# Substitutions in a minibinder against a bacterial DUF493 protein

The starting design was an 89-residue minibinder that sat against a bacterial DUF493 domain-containing protein using its first helix, its first two strands and the loop between those strands. All structures and binding effects described here were computed, so they would need checking by experiment.

Target sequence: MDGHDPKDLLDFPCHYQFKAIGLADDSFRDGIVAAAGKITPVPEDAIKCSPSGKGTYQSVSLLLTLHNYQQLTDIYAAMRLVAGLKMLL

Starting binder: NSPYKEVTVREVIFGDATFEVNVPSGSPAYTHLIQSVRELKVGQSGRLIFEVRDKKNRVKEVIVDITRQKDGRLRIDQTDPNFNVPGLQ

This is the structural model for those sequences.
């Protein structure tokens, strides 16, 4: 039986990059950081933000150390609730 | 059976935002990317650029444009009509 369960593809602990695309305001960026911070520490050097070409959106990237798959699941769920989110990967 | 054995998203375009990515179709990031595509609002569109590997290890690019139509359906246009977007089609 072929297993395609995503948790079988990750070895913990691992460094995992979350990328959230959303509105180009500080509240979206701060919301994404706060959402991840509920589950694991988000040090300043883990955060990378880039405006889109015309500044309509921004990419907020968080490179975080995850210790288990539940943290990955919980962070994605929290980020999905952030106001201004457009795309999550 | 798909003619491709490996499928990876290399680029995501949303509005004026372009992101170079490395998102294999079996990864958690891919699951959340597809969910974001399903949540596109009417009039929103995105472009996914896939790198696909066939059974002879030849690599090619497939461009997929996705638009949420006014009737609520997703319109999917792609440069390879035999490619099925994993998790979406």
């Amino acid at each position: 039986m072929d297993g395609h369960d995503p948790k079988d593809l990750l070895d913990f602990p691992c460094h995992y990059q979350f990328k959230a695309i959303g509105l180009a305001d500080d509240s979206f960026r701060d919301g994404i950081v706060a959402a991840a911070g509920k589950i694991t520490p988000v040090p300043e050097d883990a955060i990378k933000c880039s405006p889109s070409g015309k500044g309509t959106y921004q990419s907020v990237s968080l490179l975080l150390t995850l210790h288990n798959y539940q943290q990955l699941t919980d962070i994605y769920a929290a980020m999905r609730l952030v106001a201004g989110l457009k795309m999550l990967l | 059976n798909s003619p491709y054995k490996e499928v990876t998203v290399r680029e995501v375009i949303f509005g004026d935002a372009t992101f170079e990515v490395n998102v294999p179709s079996g990864s958690p990031a891919y699951t959340h990317l597809i969910q974001s595509v399903r949540e596109l609002k009417v009039g929103q569109s995105g472009r996914l650029i896939f790198e696909v590997r066939d059974k002879k290890n030849r690599v090619k690019e497939v461009i997929v444009d996705i638009t949420r139509q006014k009737d609520g359906r997703l319109r999917i246009d792609q440069t390879d009509p035999n490619f099925n977007v994993p998790g979406l089609q």

On the binder's helix, Pro28 rested against target Pro6, Tyr69 and Leu72, while His32, Gln35 and Glu39 gathered around target Arg80. The strands presented Phe14 and Phe19 to the target's sheet, and between them Asp16 met the target loop running from Ser52 to Thr56.

## Step 1: H32D

Binder His32 lay against target Tyr76 and shared a backbone hydrogen bond with Arg80. With aspartate there, predicted affinity decreased sharply. No reliable bound arrangement emerged, so the cause is uncertain, but a short, charged side chain is probably a poor cover for a tyrosine ring.

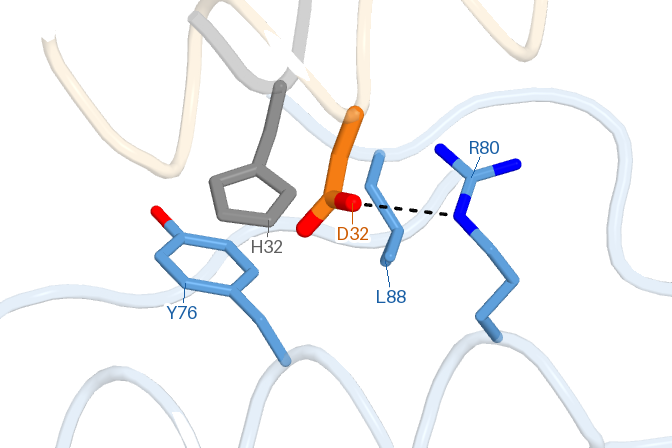
H32D beside target Tyr76, Arg80 and Leu88, with the old side chain gray, the new one orange and target residues blue. Only one of the repeated predictions is pictured each time, with dashes for its possible hydrogen bonds; the discussion ignores those that don't recur across predictions.

## Step 2: D16E

Binder Asp16 hydrogen-bonded to target Ser52 and Thr56 and to the backbone from Gly53 to Thr56. Lengthening it to glutamate left predicted binding about the same, and the parent was kept. Glu16 retained all of those bonds except the one to Gly53, which suggests that either acid can serve this loop.

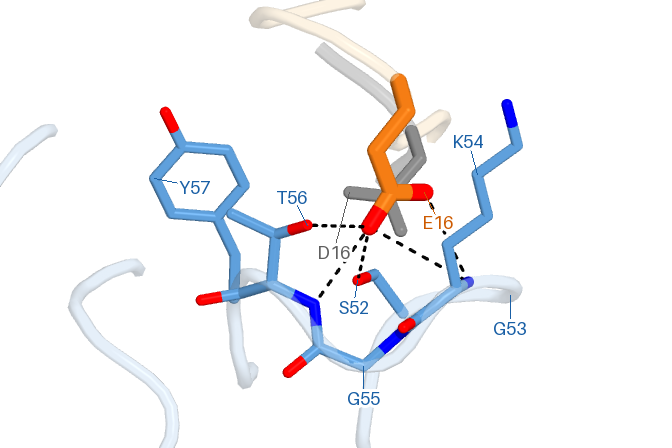
D16E at target residues Ser52 through Tyr57.

## Step 3: H32Q

Glutamine replaced the binder histidine that touched target Tyr76 and Arg80. This variant was predicted to bind more tightly and became the parent. Gln32 kept both contacts, reached target Leu88 and added a hydrogen bond to Arg80, as did binder Ser36. A flexible, neutral amide seems to suit a site that asks for both packing and polar bonding.

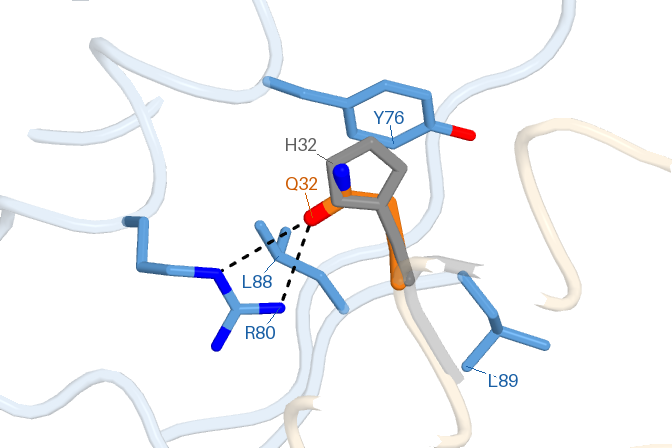
H32Q among target Tyr76, Arg80, Leu88 and Leu89.

## Step 4: G26N

Gly26, in a binder loop, only grazed target Pro6 and Leu9. Asparagine made no real difference to predicted affinity and was not carried forward. It did settle against Leu9, but that peripheral contact apparently added little.

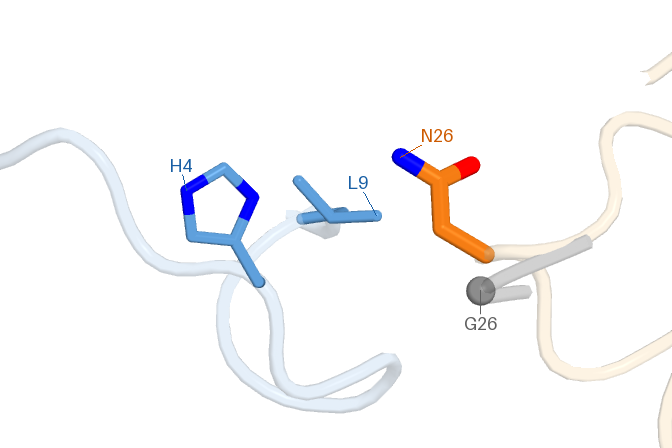
G26N near target His4 and Leu9.

## Step 5: G26M

The same glycine, at the fringe of target Pro6 and Leu9, was changed to methionine. Predicted binding again matched the parent's, so glycine stayed. Met26 leaned on target His4, and together the two variants suggest that touching the target's N-terminal segment from here is worth little.

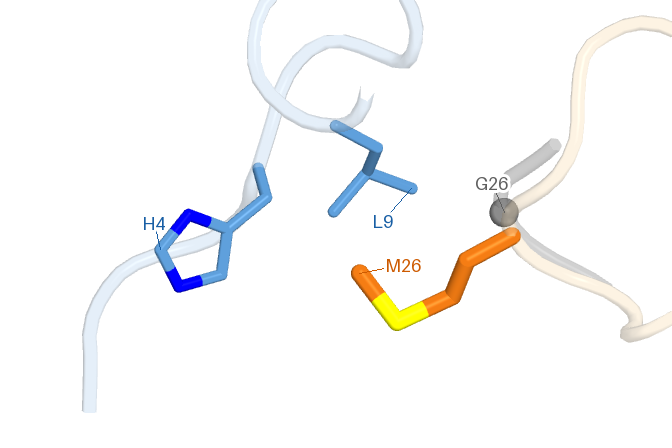
G26M near target His4 and Leu9.

## Step 6: D16K

Lysine reversed the charge of binder Asp16, which was hydrogen-bonded along the target's Ser52 to Thr56 loop. The variant was predicted to bind more weakly. Lys16 merely brushed target Lys54, probably because an amine cannot accept hydrogen bonds as the carboxylate did and brings two positive charges together.

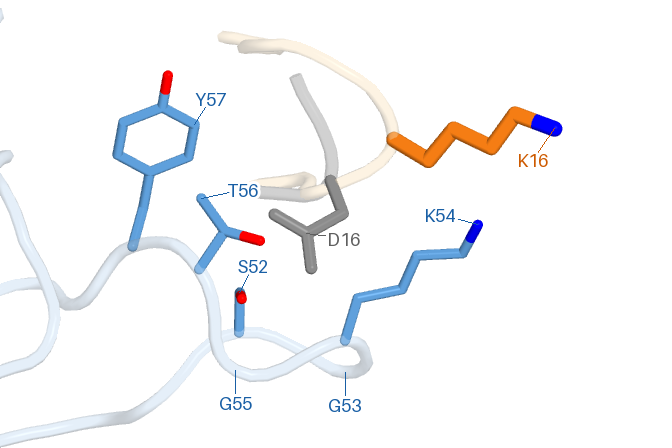
D16K alongside the target stretch from Ser52 to Tyr57.

## Step 7: Q32W

Binder Gln32, which contacted target Tyr76 and Leu88 and bonded to Arg80, became tryptophan. Predicted affinity decreased. The ring lay against all three residues but made no hydrogen bond to Arg80, and binder Gln35 and Ser36 lost their hold on that arginine too. The extra bulk likely disturbed this polar cluster.

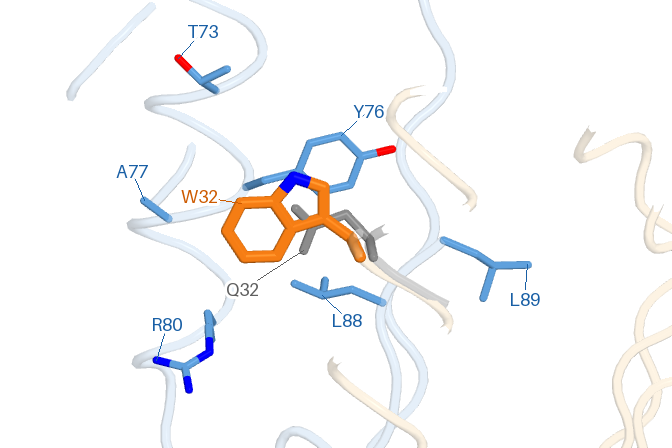
Q32W with target Thr73, Tyr76, Ala77, Arg80, Leu88 and Leu89.

## Step 8: Q32I

Isoleucine took the place of the same glutamine between target Tyr76, Arg80 and Leu88. A large decrease in predicted affinity followed. Ile32 still touched Tyr76 and Leu88, but the Arg80 bonds disappeared. Farther away, binder Asp16 lost several loop bonds while other contacts formed, hinting that the branched side chain shifted the whole binder.

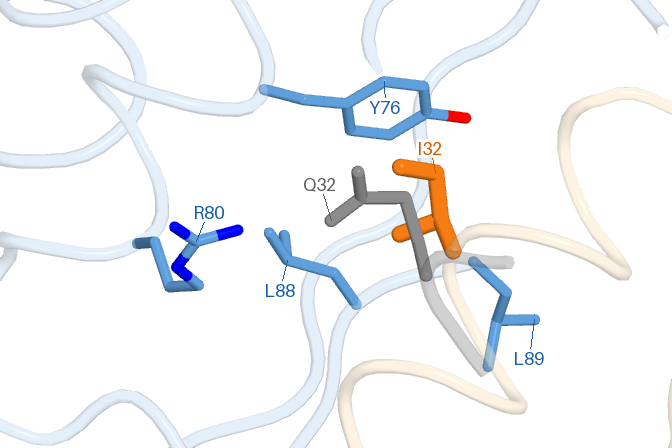
Q32I facing target Tyr76, Arg80, Leu88 and Leu89.

## Step 9: V21A

Binder Val21, a loop residue in marginal contact with target Leu89, was trimmed to alanine. Predicted affinity held steady, and valine was retained. Ala21 was just as loosely engaged, and small gains and losses elsewhere may have cancelled out.

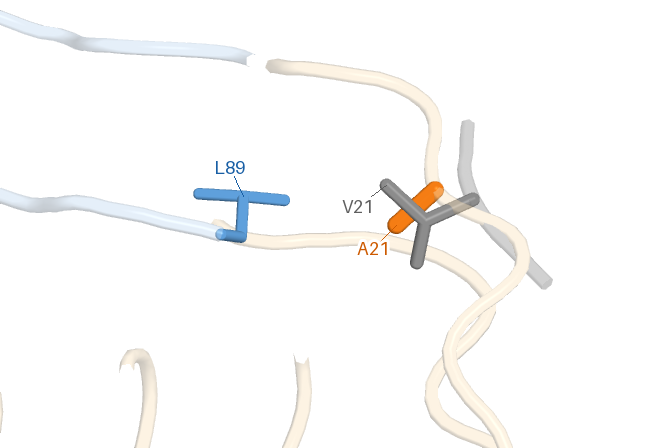
V21A next to target Leu89.

## Step 10: D16Y

Tyrosine was substituted for Asp16, the binder's link to target Ser52 through Thr56. This design was predicted to bind far more weakly. Tyr16 found no lasting contact with the target, presumably because a large neutral ring cannot fit the loop's hydrogen-bonding groups as an acid does.

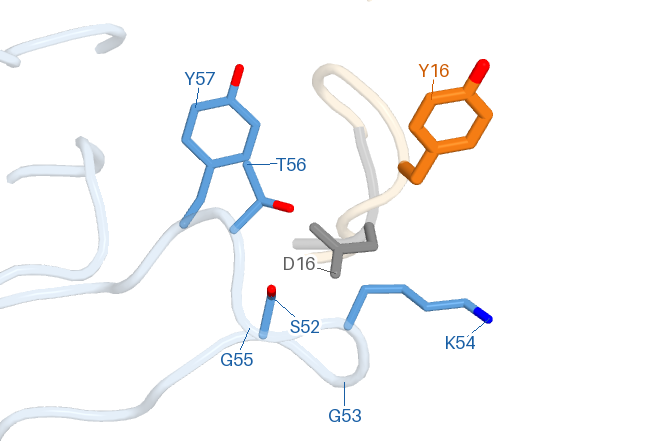
D16Y by target residues Ser52 to Tyr57.

## Step 11: F14H

Phe14, on the binder's first strand, nestled against target Tyr57, Lys86 and Met87. Histidine decreased predicted affinity greatly. It kept Tyr57 and Lys86 but lost Met87, and nearby binder Asp16 lost its backbone bonds to target Gly53, Lys54 and Gly55. The larger, nonpolar phenyl ring may both fill this patch and position the adjacent binder loop.

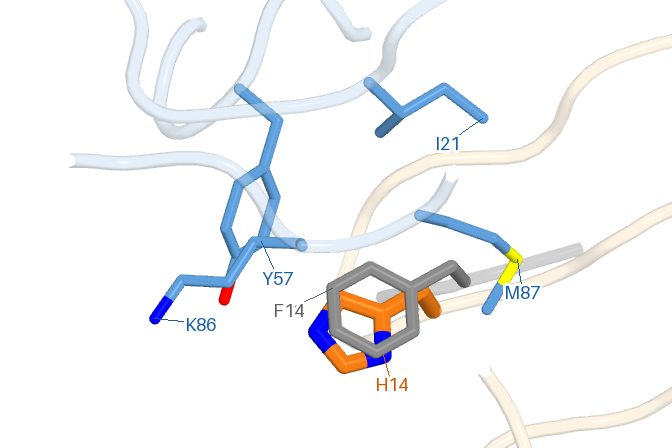
F14H amid target Ile21, Tyr57, Lys86 and Met87.

## Step 12: Q32L

Leucine replaced binder Gln32, the partner of target Tyr76, Arg80 and Leu88. Binding was predicted to be much weaker, and the complex could not be placed with confidence. Since leucine is close to glutamine in size, the missing amide is a plausible cause.

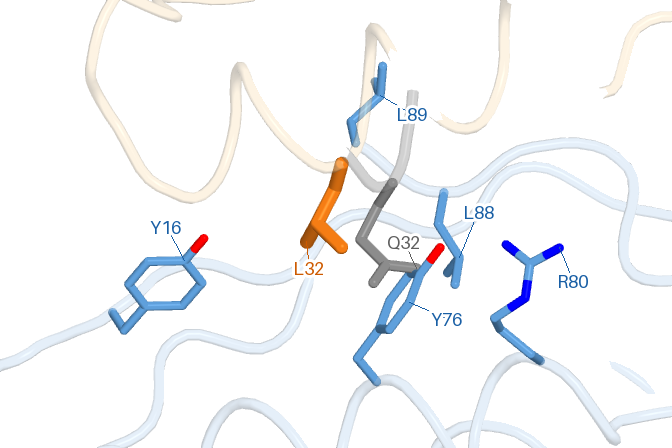
Q32L with target Tyr16, Tyr76, Arg80, Leu88 and Leu89.

## Step 13: D16E

Glutamate was again substituted for binder Asp16 at the target's Ser52 to Thr56 loop, now with Gln32 present. Predicted affinity was essentially unchanged, and aspartate remained. Glu16 bonded to Ser52, Thr56 and the loop backbone, supporting the idea that the carboxylate matters more than its exact reach.

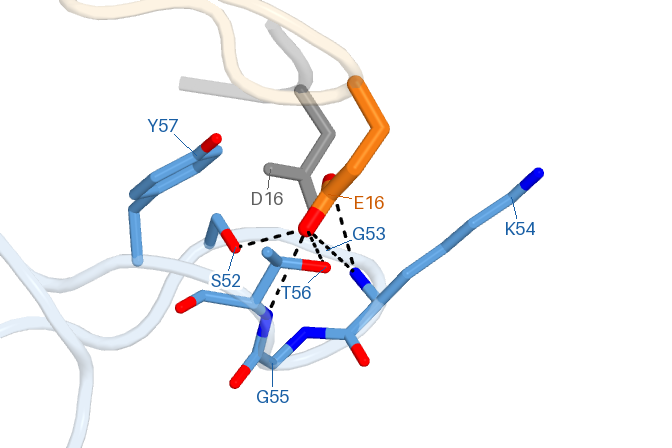
D16E in the Gln32 parent, with target Ser52 through Tyr57.

## Step 14: G46V

Gly46, on the binder's third strand, had no consistent contact with the target. With valine, predicted affinity increased, and the substitution joined H32Q in the parent. Val46 reached target Met87, likely extending the nonpolar cover given by binder Phe14 and Ser36. Valine also favors strands much more than glycine does, so it may have steadied the fold.

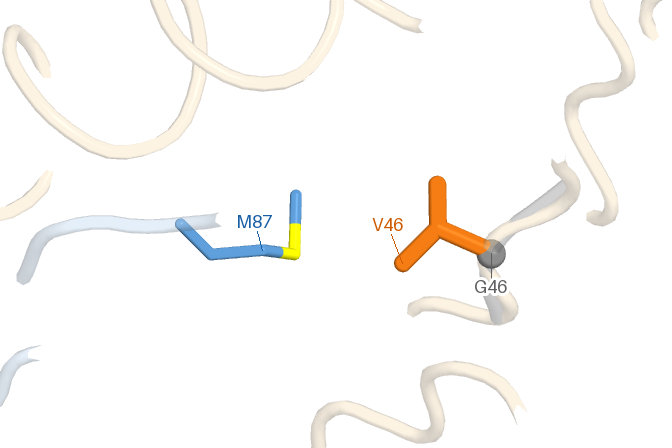
G46V opposite target Met87.

## Step 15: F19V

Phe19, on the binder's second strand, lay across target Ile21 and Ser59. The valine variant was predicted to bind more tightly and was carried forward. Val19 kept Ile21 and exchanged Ser59 for Leu89, which binder Ala29 no longer touched, while binder Glu20 gained a backbone hydrogen bond to target Lys19. The smaller side chain perhaps let the strand sit closer.

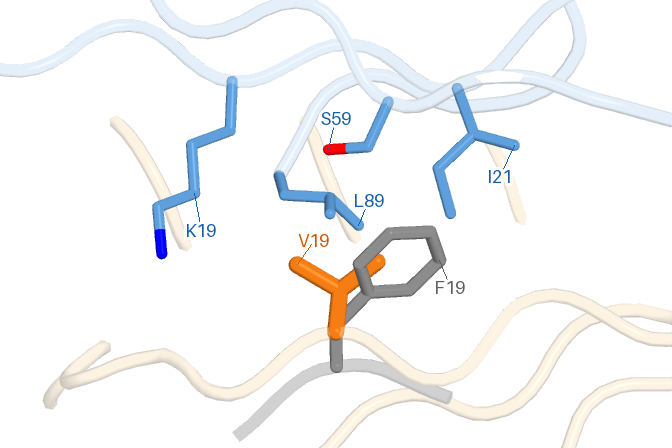
F19V near target Lys19, Ile21, Ser59 and Leu89.

## Step 16: S36L

Ser36, on the binder's helix, touched target Met87 and hydrogen-bonded to Arg80 and the Leu88 backbone. Changing it to leucine caused a steep decrease in predicted affinity. Leu36 kept only Met87, and binder Phe14 and Asp16 lost contact with target Tyr57 and Ser52, respectively. This spot appears to need a small hydroxyl, with little room to spare.

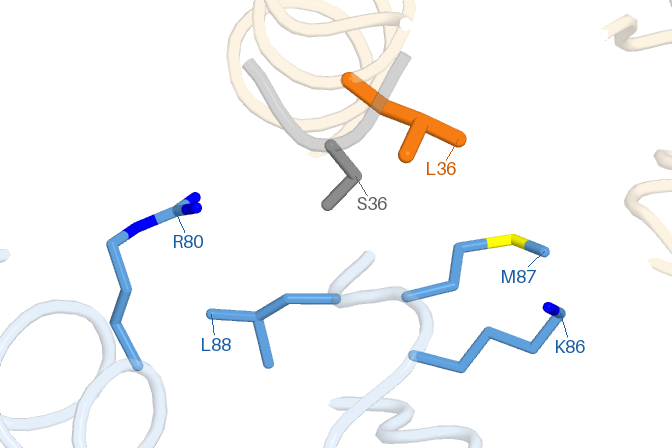
S36L against target Arg80, Lys86, Met87 and Leu88.

## The final design and what this target wants

The best design came from step 15 and combined H32Q, G46V and F19V. It was predicted to bind far more tightly than the start, with a confidently modelled interface.

Final binder: NSPYKEVTVREVIFGDATVEVNVPSGSPAYTQLIQSVRELKVGQSVRLIFEVRDKKNRVKEVIVDITRQKDGRLRIDQTDPNFNVPGLQ

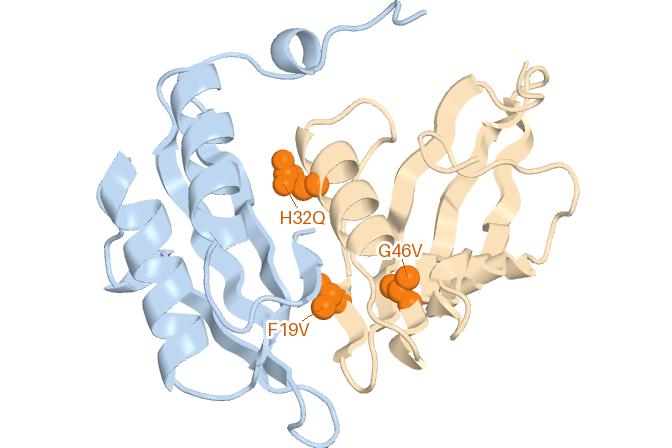
The final complex, with the target pale blue, the binder pale orange and the side chains from F19V, H32Q and G46V as orange spheres.

The predictions favor two polar anchors with nonpolar packing between them. One is an acid at binder position 16, either aspartate or glutamate, bonded into the target's Ser52 to Thr56 loop. The other surrounds target Arg80, with hydrogen bonds from binder Gln32 and Ser36 and a salt bridge from Glu39, which was never varied. Between them, binder Phe14 and compact valines at 19 and 46 cover target Ile21, Tyr57, Met87 and Leu89.

The predictions argue against lysine or tyrosine at binder position 16, histidine at 14, leucine at 36, and aspartate or hydrophobic residues at 32. The substitutions tried at the edge positions 21 and 26 made little difference. Overall, added nonpolar surface was favored where it reached the central patch, and disfavored where it displaced an anchor's hydrogen bonds.